Our target is D-alanine--poly(phosphoribitol) ligase subunit 2 from Eubacteriales: MNELLEILHEINPATEFKGRTDLVDSGDLDSMSLVMLVSELNDEFDITIRVTDITPENFNSTENIMKLIHRLQSED

Against it we set this nanobody: QLQLVESGGGLVQAGGSMRLSCAASGSISTDLMGWHRQAPGKQRELVAAIYRDFIFYDDSVKGRFTISRDNTKNTVYLQMNSLKVEDTAVYYCAYRPYKGDGRTYWGQGTQVTVSS

Predicted complex (target, then binder):
């Protein structure tokens, strides 16, 4: 979780991410932000987020991003 | 803030190819670089992006378009093959600085027109 929040802060320092459920829906994580985020998460957590994983359900909250990360870590 | 200058647009027949260039005024080696397009009456949409070793393509262009970067020339390219009339748009180069203010910065755009 702390690593995720650090990455999100580097990508968008003006946004508060904690406690949100609308990060994609609000536009705070736009297409360019998501490309950068996925690349950083793959490197940080040694996982492979696929294009099909990039959905509002998975990325609208930090809790759901962490669930995706943990699921992909268990599949390796 | 980098300045971006797009070039290479123009008129091309359907099935043809075209290469867009985006020259940056400084180093782009660590930045997220992207190509967006905006067709008349539509919203600007991400077409392709390159960030370090990660490359993204929109499904509508996958297999036809190739994004690349030459860091020695501070230039990003979009090679467009098998062009379709629906690819007609103004194409914008964009960048987002690594560890920046979280903002996307845009070029002036270059018109691509695909005739049937």
């Amino acid at each position: 979780m702390n690593e995720l929040l650090e990455i999100l802060h580097e990508i968008n320092p003006a946004t508060e991410f904690k406690g949100r459920t609308d990060l994609v829906d609000s536009g705070d994580l736009d297409s360019m932000s998501l490309v950068m985020l996925v690349s950083e998460l793959n490197d940080e957590f040694d996982i492979t987020i696929r294009v099909t994983d990039i959905t509002p359900e998975n990325f609208n909250s930090t809790e759901n991003i962490m669930k995706l990360i943990h699921r992909l870590q268990s599949e390796d | 803030q980098l300045q971006l200058v797009e070039s290479g647009g123009g008129l091309v027949q359907a099935g043809g190819s075209m290469r867009l260039s985006c020259a940056a005024s400084g180093s782009i080696s660590t930045d997220l670089m992207g190509w967006h397009r905006q067709a008349p009456g539509k919203q600007r949409e991400l077409v392709a992006a390159i960030y370090r070793d990660f490359i993204f393509y929109d499904d509508s262009v996958k297999g036809r378009f190739t994004i690349s970067r030459d860091n020695t020339k501070n230039t990003v390219y979009l090679q467009m093959n098998s062009l379709k009339v629906e690819d007609t748009a103004v194409y914008y180069c964009a960048y987002r600085p690594y560890k920046g203010d979280g903002r996307t910065y845009w070029g002036q755009g270059t018109q691509v027109t695909v005739s049937s």

Numbering runs sequentially along each chain, with no antibody scheme. Every structure and every change in binding here is computed, and none is measured at the bench.

The nanobody sits mainly on a target helix. Its Leu32, His36, Leu46, Ala49, Tyr51, Phe54 and Phe56 cover a largely hydrophobic face built around the target's Met32, Val35 and Met36. At either end, binder Arg96 and Arg52 form salt bridges with target Asp30 and Glu40, respectively. This design is the current lead until a variant outperforms it.

## Trial 1: Position 98

We begin with aspartate in place of the binder's Tyr98, which grazes target Glu40. Predicted binding is unchanged. Two negative charges now lie close together, apparently at little cost.

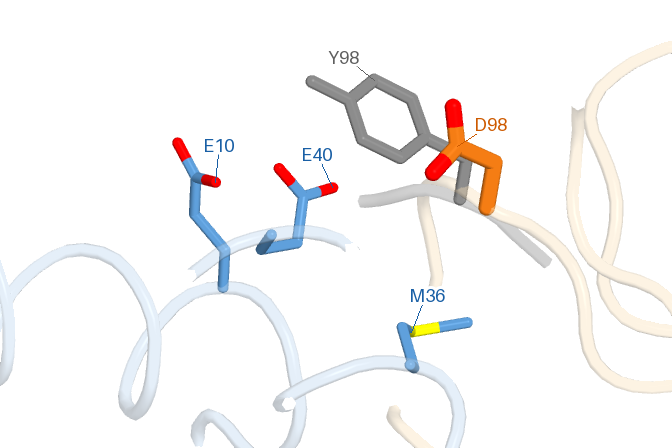
Aspartate (orange) in place of Tyr98 (gray), with target Glu10, Met36 and Glu40 (blue). The close-ups each come from a single predicted structure, whose polar contacts are dashed; some don't hold up in repeat predictions, and the text doesn't count them.

## Trial 2: Position 51

Binder Tyr51 rests on target Met36, Ser39 and Glu40, hydrogen-bonding to the last. Phenylalanine in its place is predicted to be harmless. The ring keeps Met36 and Ser39, and binder Tyr98 settles against Glu40, so the hydroxyl seems dispensable.

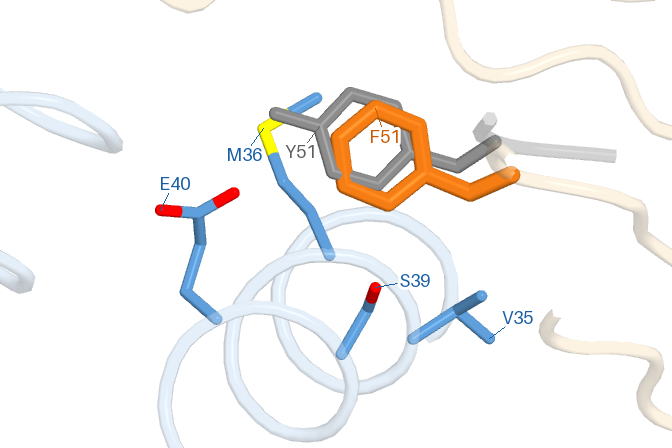
Phenylalanine in place of Tyr51, with target Met36, Ser39 and Glu40.

## Trial 3: Position 54

Next comes tyrosine in place of Phe54, which lies against target Val35 and Val38. The modelled interface holds steady. Tyrosine keeps both valines and adds Ser39, suggesting that the shared ring does the work.

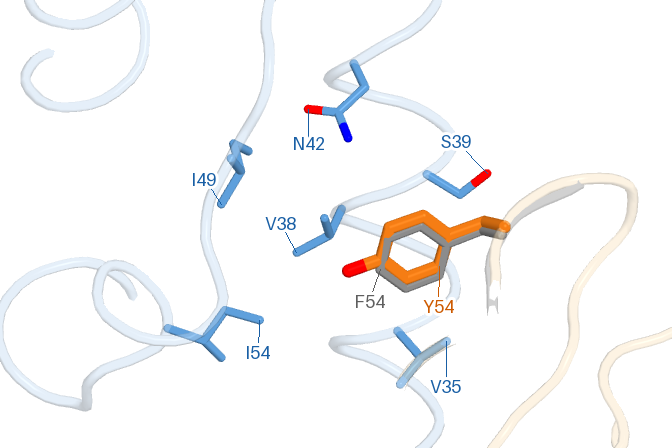
Tyrosine in place of Phe54, with target Val35, Val38 and Ser39.

## Trial 4: Positions 52 and 95

Now take asparagine in place of Arg52, the partner of target Glu40, and phenylalanine in place of Tyr95, which brushes target Met32. Predicted binding stays level. Phe95 remains peripheral and Asn52 hardly reaches Glu40, so that salt bridge may contribute little.

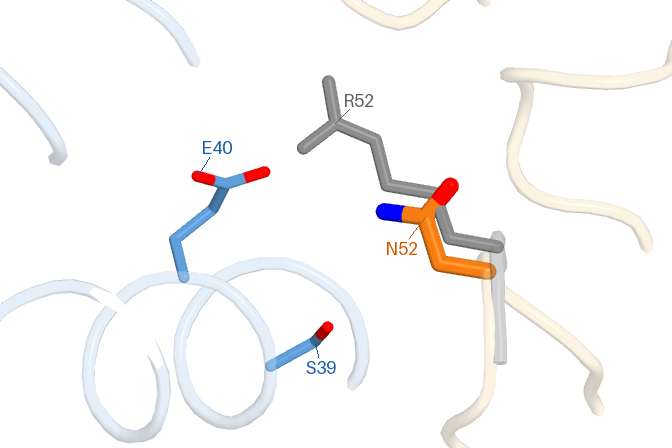
Asparagine in place of Arg52, with target Ser39 and Glu40.

## Trial 5: Positions 32 and 96

Methionine goes in place of binder Leu32, which covers target Met32, Val35 and Met36, and histidine in place of Arg96, which meets target Asp30, Ser33 and Met36. Together they are predicted to be harmless. The methionine keeps leucine's partners, while His96 contacts target Met32 and Met36 and hydrogen-bonds to the Ile11 backbone. Binder Thr104 picks up Asp30, perhaps offsetting the lost salt bridge.

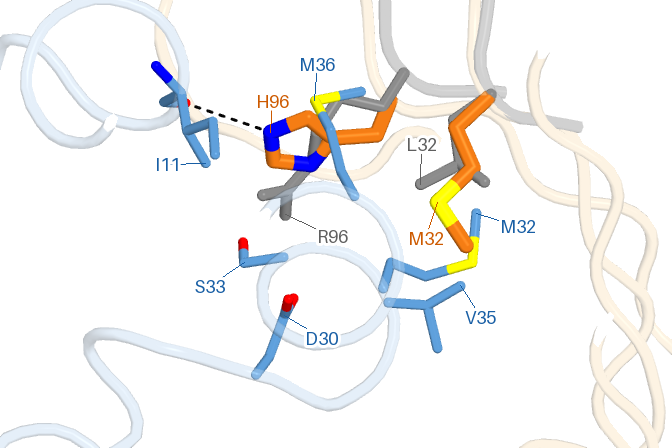
Histidine in place of Arg96 and methionine in place of Leu32, with target Ile11, Asp30, Met32 and Met36.

## Trial 6: Positions 51 and 54

What about serine in place of Tyr51 and isoleucine in place of Phe54, two rings that span the target helix from Val35 to Glu40? The modelled interface deteriorates, and the nanobody can no longer be placed reliably. Since aromatic swaps are tolerated at both sites, lost ring packing is a plausible cause, though we cannot single out either substitution.

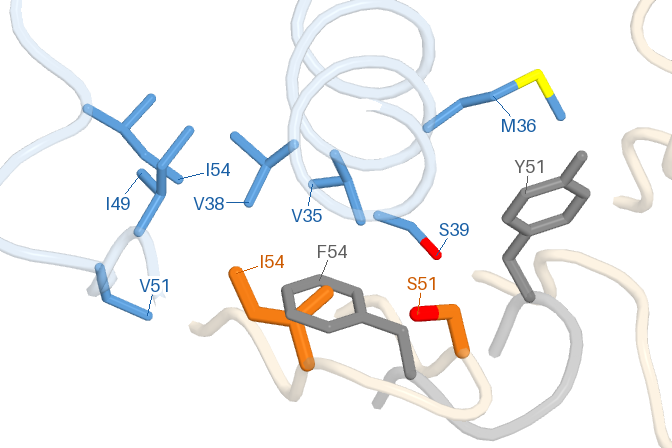
Isoleucine in place of Phe54 and serine in place of Tyr51, with target Val35, Met36, Val38 and Ser39.

## Trial 7: Positions 95 and 99

Here we have arginine in place of Tyr95 and glycine in place of Lys99, which skim target Met32 and Glu10, respectively. Predicted binding is unchanged. Gly99 makes a backbone-to-backbone hydrogen bond with Glu10, and binder Tyr98 gains target Glu10, Ile11 and Met36. The contacts do not explain why this brings no benefit.

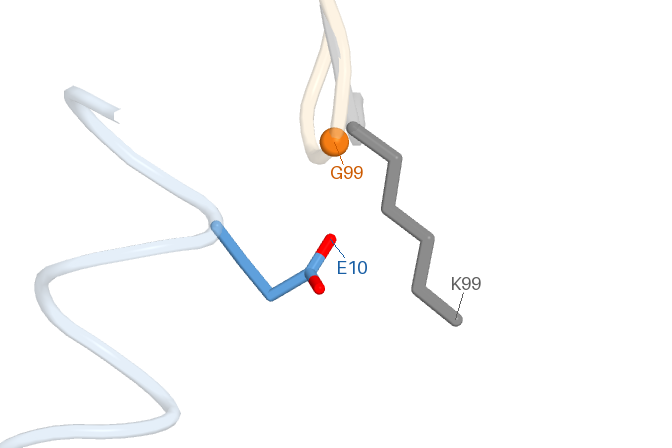
Glycine in place of Lys99, with target Glu10.

## Trial 8: Positions 54 and 95

Two familiar substitutions now meet: tyrosine in place of Phe54, on target Val35 and Val38, and arginine in place of Tyr95, at the fringe of target Met32. The modelled interface is much the same. Tyr54 again adds Ser39, while Arg95 probably engages too little to matter.

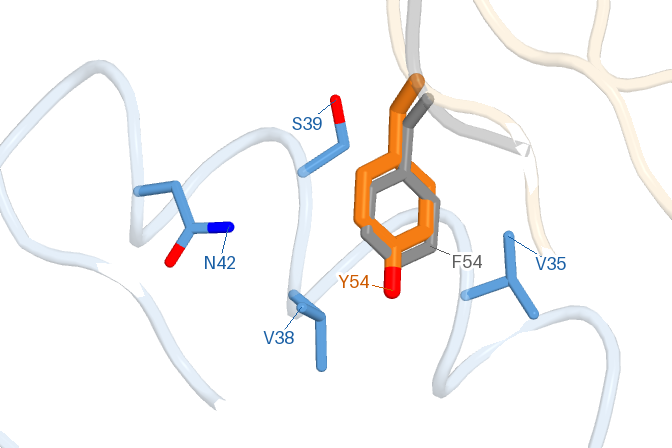
Tyrosine in place of Phe54, with target Val35, Val38, Ser39 and Asn42.

## Trial 9: Positions 56 and 101

Tyrosine goes in place of Phe56, which leans on target Val35, and glutamate in place of Asp101, which just reaches target Pro13. Predicted binding holds. Tyr56 adds target Val51 and Glu101 stays marginal, so both appear to be conservative changes.

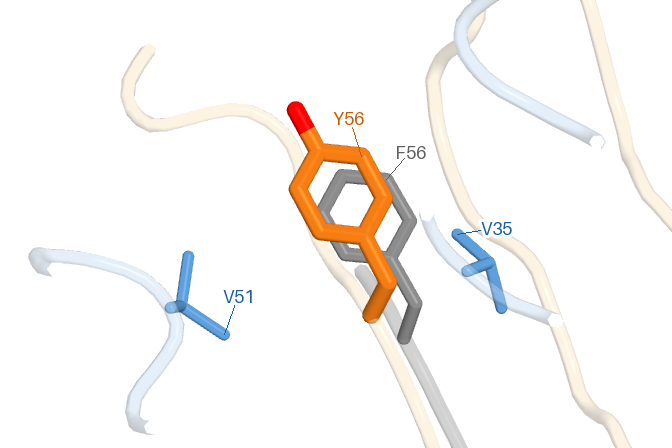
Tyrosine in place of Phe56, with target Val35 and Val51.

## Trial 10: Positions 32 and 102

Consider tryptophan in place of binder Leu32, over target Met32, Val35 and Met36, with leucine in place of Gly102, which grazes target Ile11 and Pro13. The pair is predicted to be harmful, and no dependable binding arrangement emerges. Both add bulk, so crowding at either site could be responsible.

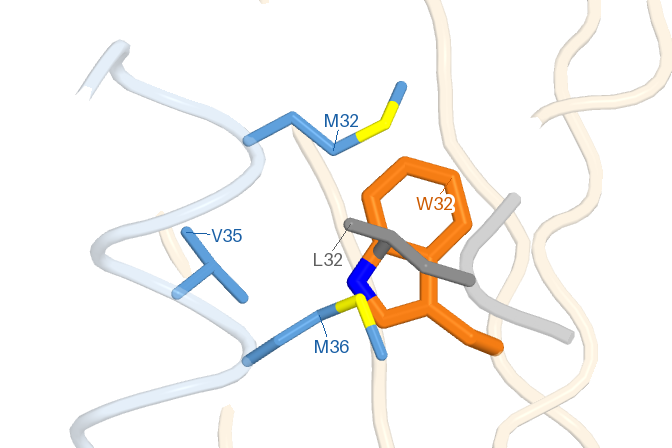
Tryptophan in place of binder Leu32, with target Met32, Val35 and Met36.

## Trial 11: Position 96

Still on the starting design, we have lysine in place of Arg96, which pairs with target Asp30, hydrogen-bonds to Ser33 and lies on Met36. The modelled interface improves greatly, and this becomes the current lead.

Lys96 gives up Asp30 and hydrogen-bonds to the target's Asn12 and Ile11 backbone, while resting along Met32, Ser33 and Met36. Binder Tyr98 also gains target Glu40. The charge is the same, so shape is the likely explanation: a slender chain with a compact amine may fit this loop better than arginine's broad tip. Histidine also reaches Ile11 in trial 5 without a gain, so that bond alone seems insufficient.

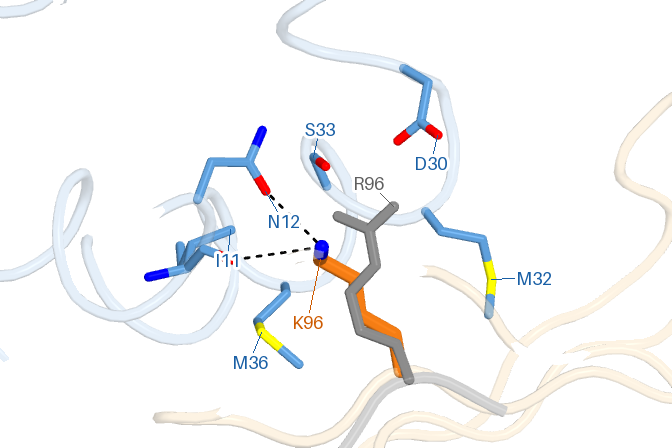
Lysine in place of Arg96, with target Ile11, Asn12, Asp30 and Met32.

## Trial 12: Position 52

With Lys96 carried forward, binder Arg52 bridges to both Glu40 and Asp43 of the target. Asparagine in its place leaves predicted binding unchanged. Both salt bridges vanish, perhaps cheaply because water competes for such charges.

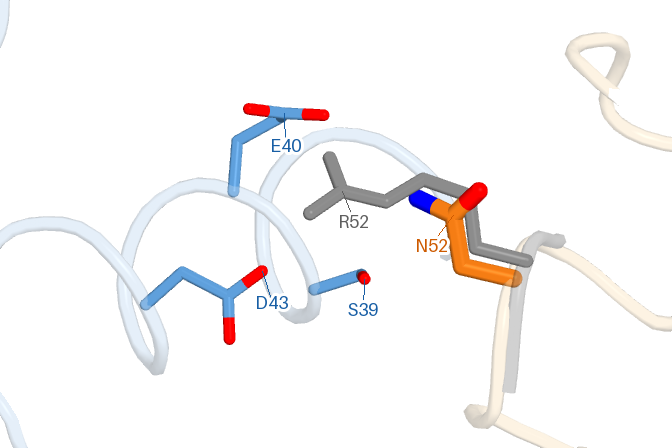
Asparagine in place of Arg52, with target Ser39, Glu40 and Asp43.

## Trial 13: Position 94

Next is isoleucine in place of Ala94, which scarcely meets target Met32. Predicted binding is reduced. Ile94 presses against that methionine, but binder Phe56 loses target Val51, hinting that the added bulk shifts the fit.

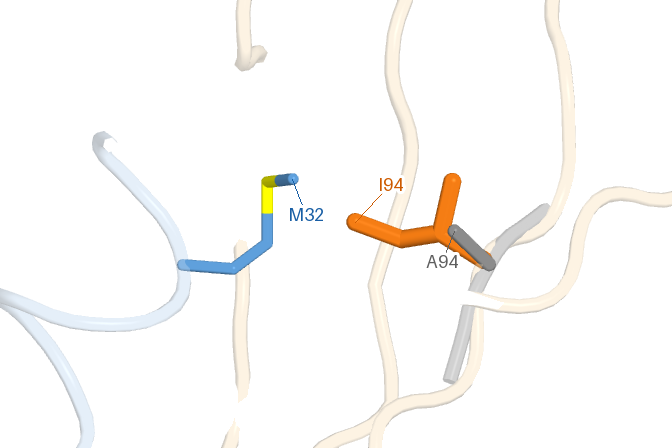
Isoleucine in place of Ala94, with target Met32.

## Trial 14: Positions 56 and 98

We have tyrosine in place of Phe56, on target Val35 and Val51, and phenylalanine in place of Tyr98, which hydrogen-bonds to target Glu10 and touches Ile11, Met36 and Glu40. The combination is predicted to be harmless. Tyr56 keeps both valines, while Phe98 retains only Glu40, so its other contacts look optional.

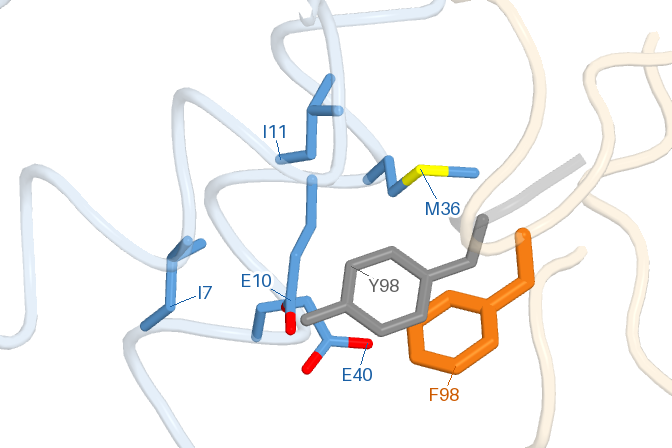
Phenylalanine in place of Tyr98, with target Glu10, Ile11, Met36 and Glu40.

## Trial 15: Positions 52 and 99

Lysine goes in place of Arg52, the partner of target Glu40 and Asp43, and glycine in place of Lys99, which lies against target Glu10 and bonds to its backbone. Predicted binding is improved, and both join the current lead. Lys52 keeps the salt bridges, and Gly99 keeps the backbone bond. Glycine may let the loop relax, but the contacts show no clear cause, and neither substitution is tested alone.

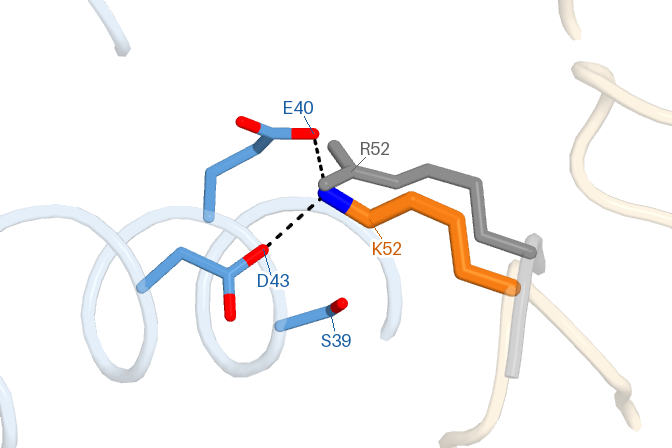
Lysine in place of Arg52, with target Glu40 and Asp43.

## Trial 16: Position 56

Now for leucine in place of Phe56, whose ring covers target Val35 and Val51. The modelled interface deteriorates. Leucine reaches both valines, but binder Phe54 loses target Ser39. Possibly the smaller side chain fits less well among these particular neighbours.

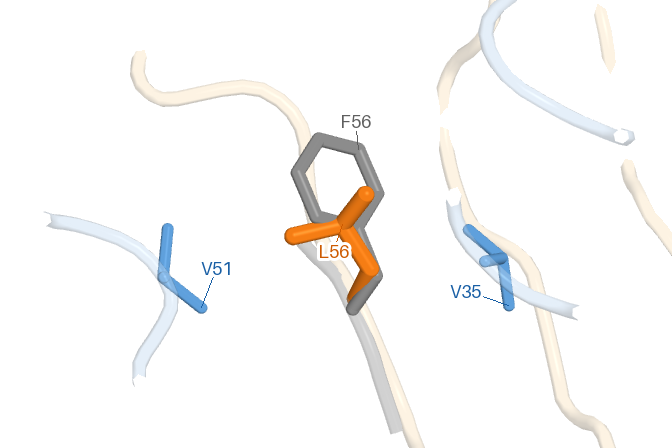
Leucine in place of Phe56, with target Val35 and Val51.

## Trial 17: Position 102

Binder Gly102 lightly brushes the target's Ile11, Asn12 and Pro13. With arginine in its place, predicted binding is sharply reduced. Yet Arg102 forms a salt bridge with target Glu10, hydrogen-bonds to its backbone and contacts Ile11 and Pro13. These contacts do not explain the loss; the loop may need glycine's small size or backbone freedom, which would also fit trial 10.

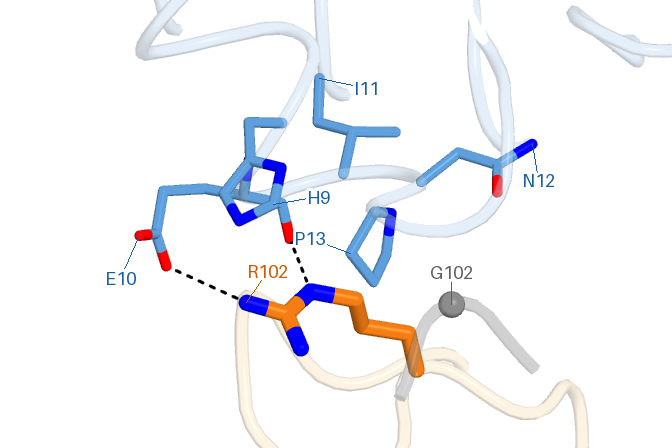
Arginine in place of Gly102, with target Glu10, Ile11 and Pro13.

## Trial 18: Positions 32 and 56

Take alanine in place of binder Leu32, on target Met32, Val35 and Met36, together with leucine in place of Phe56, on target Val35 and Val51. The pair is predicted to be helpful, and both are kept.

Ala32 touches only Met36, and Leu56 holds both valines. Binder Tyr51 gains target Val35, while Phe54 trades target Ser39 for Val51 and Ile54. Because Leu56 alone is predicted to be harmful, alanine appears to make the difference, perhaps by letting the rings settle closer. We do not know how alanine would fare alone.

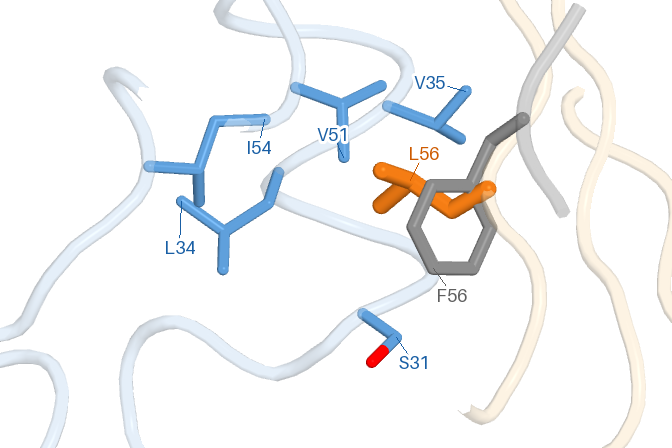
Leucine in place of Phe56, with target Val35, Val51 and Ile54.

## What this target wants

The best design overall carries Ala32, Lys52, Leu56, Lys96 and Gly99, and its predicted binding is greatly improved over the start: QLQLVESGGGLVQAGGSMRLSCAASGSISTDAMGWHRQAPGKQRELVAAIYKDFILYDDSVKGRFTISRDNTKNTVYLQMNSLKVEDTAVYYCAYKPYGGDGRTYWGQGTQVTVSS

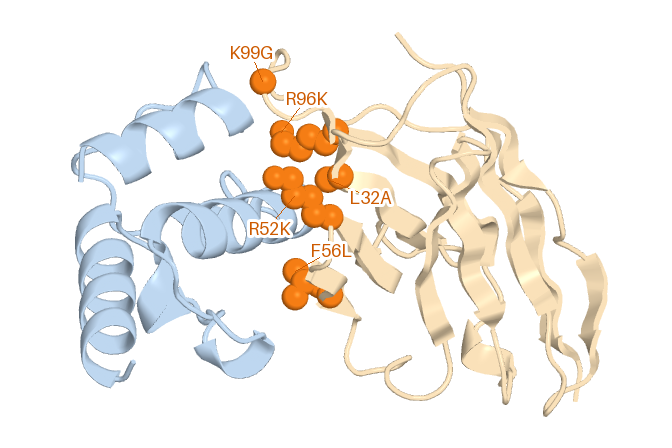
The whole complex, with the target pale blue, the binder pale orange and side chains that differ from the start as orange spheres.

Above all, the predictions favor lysine at binder position 96, reaching across the target's methionines to Ile11 and Asn12. They favor aromatic rings at 51 and 54 over the helix around target Val35, with hydroxyls optional. Position 56 suits an aromatic ring when 32 is leucine, and accepts leucine when 32 is alanine. Lysine at 52 and glycine at 99 are favored as a pair, although the salt bridges at 52 appear dispensable.

The predictions argue against removing both rings at 51 and 54, adding bulk at 94, or replacing Gly102, whether alone or alongside a larger residue at 32. On this modelled surface, leaving room for a close fit seems to matter more than adding contacts.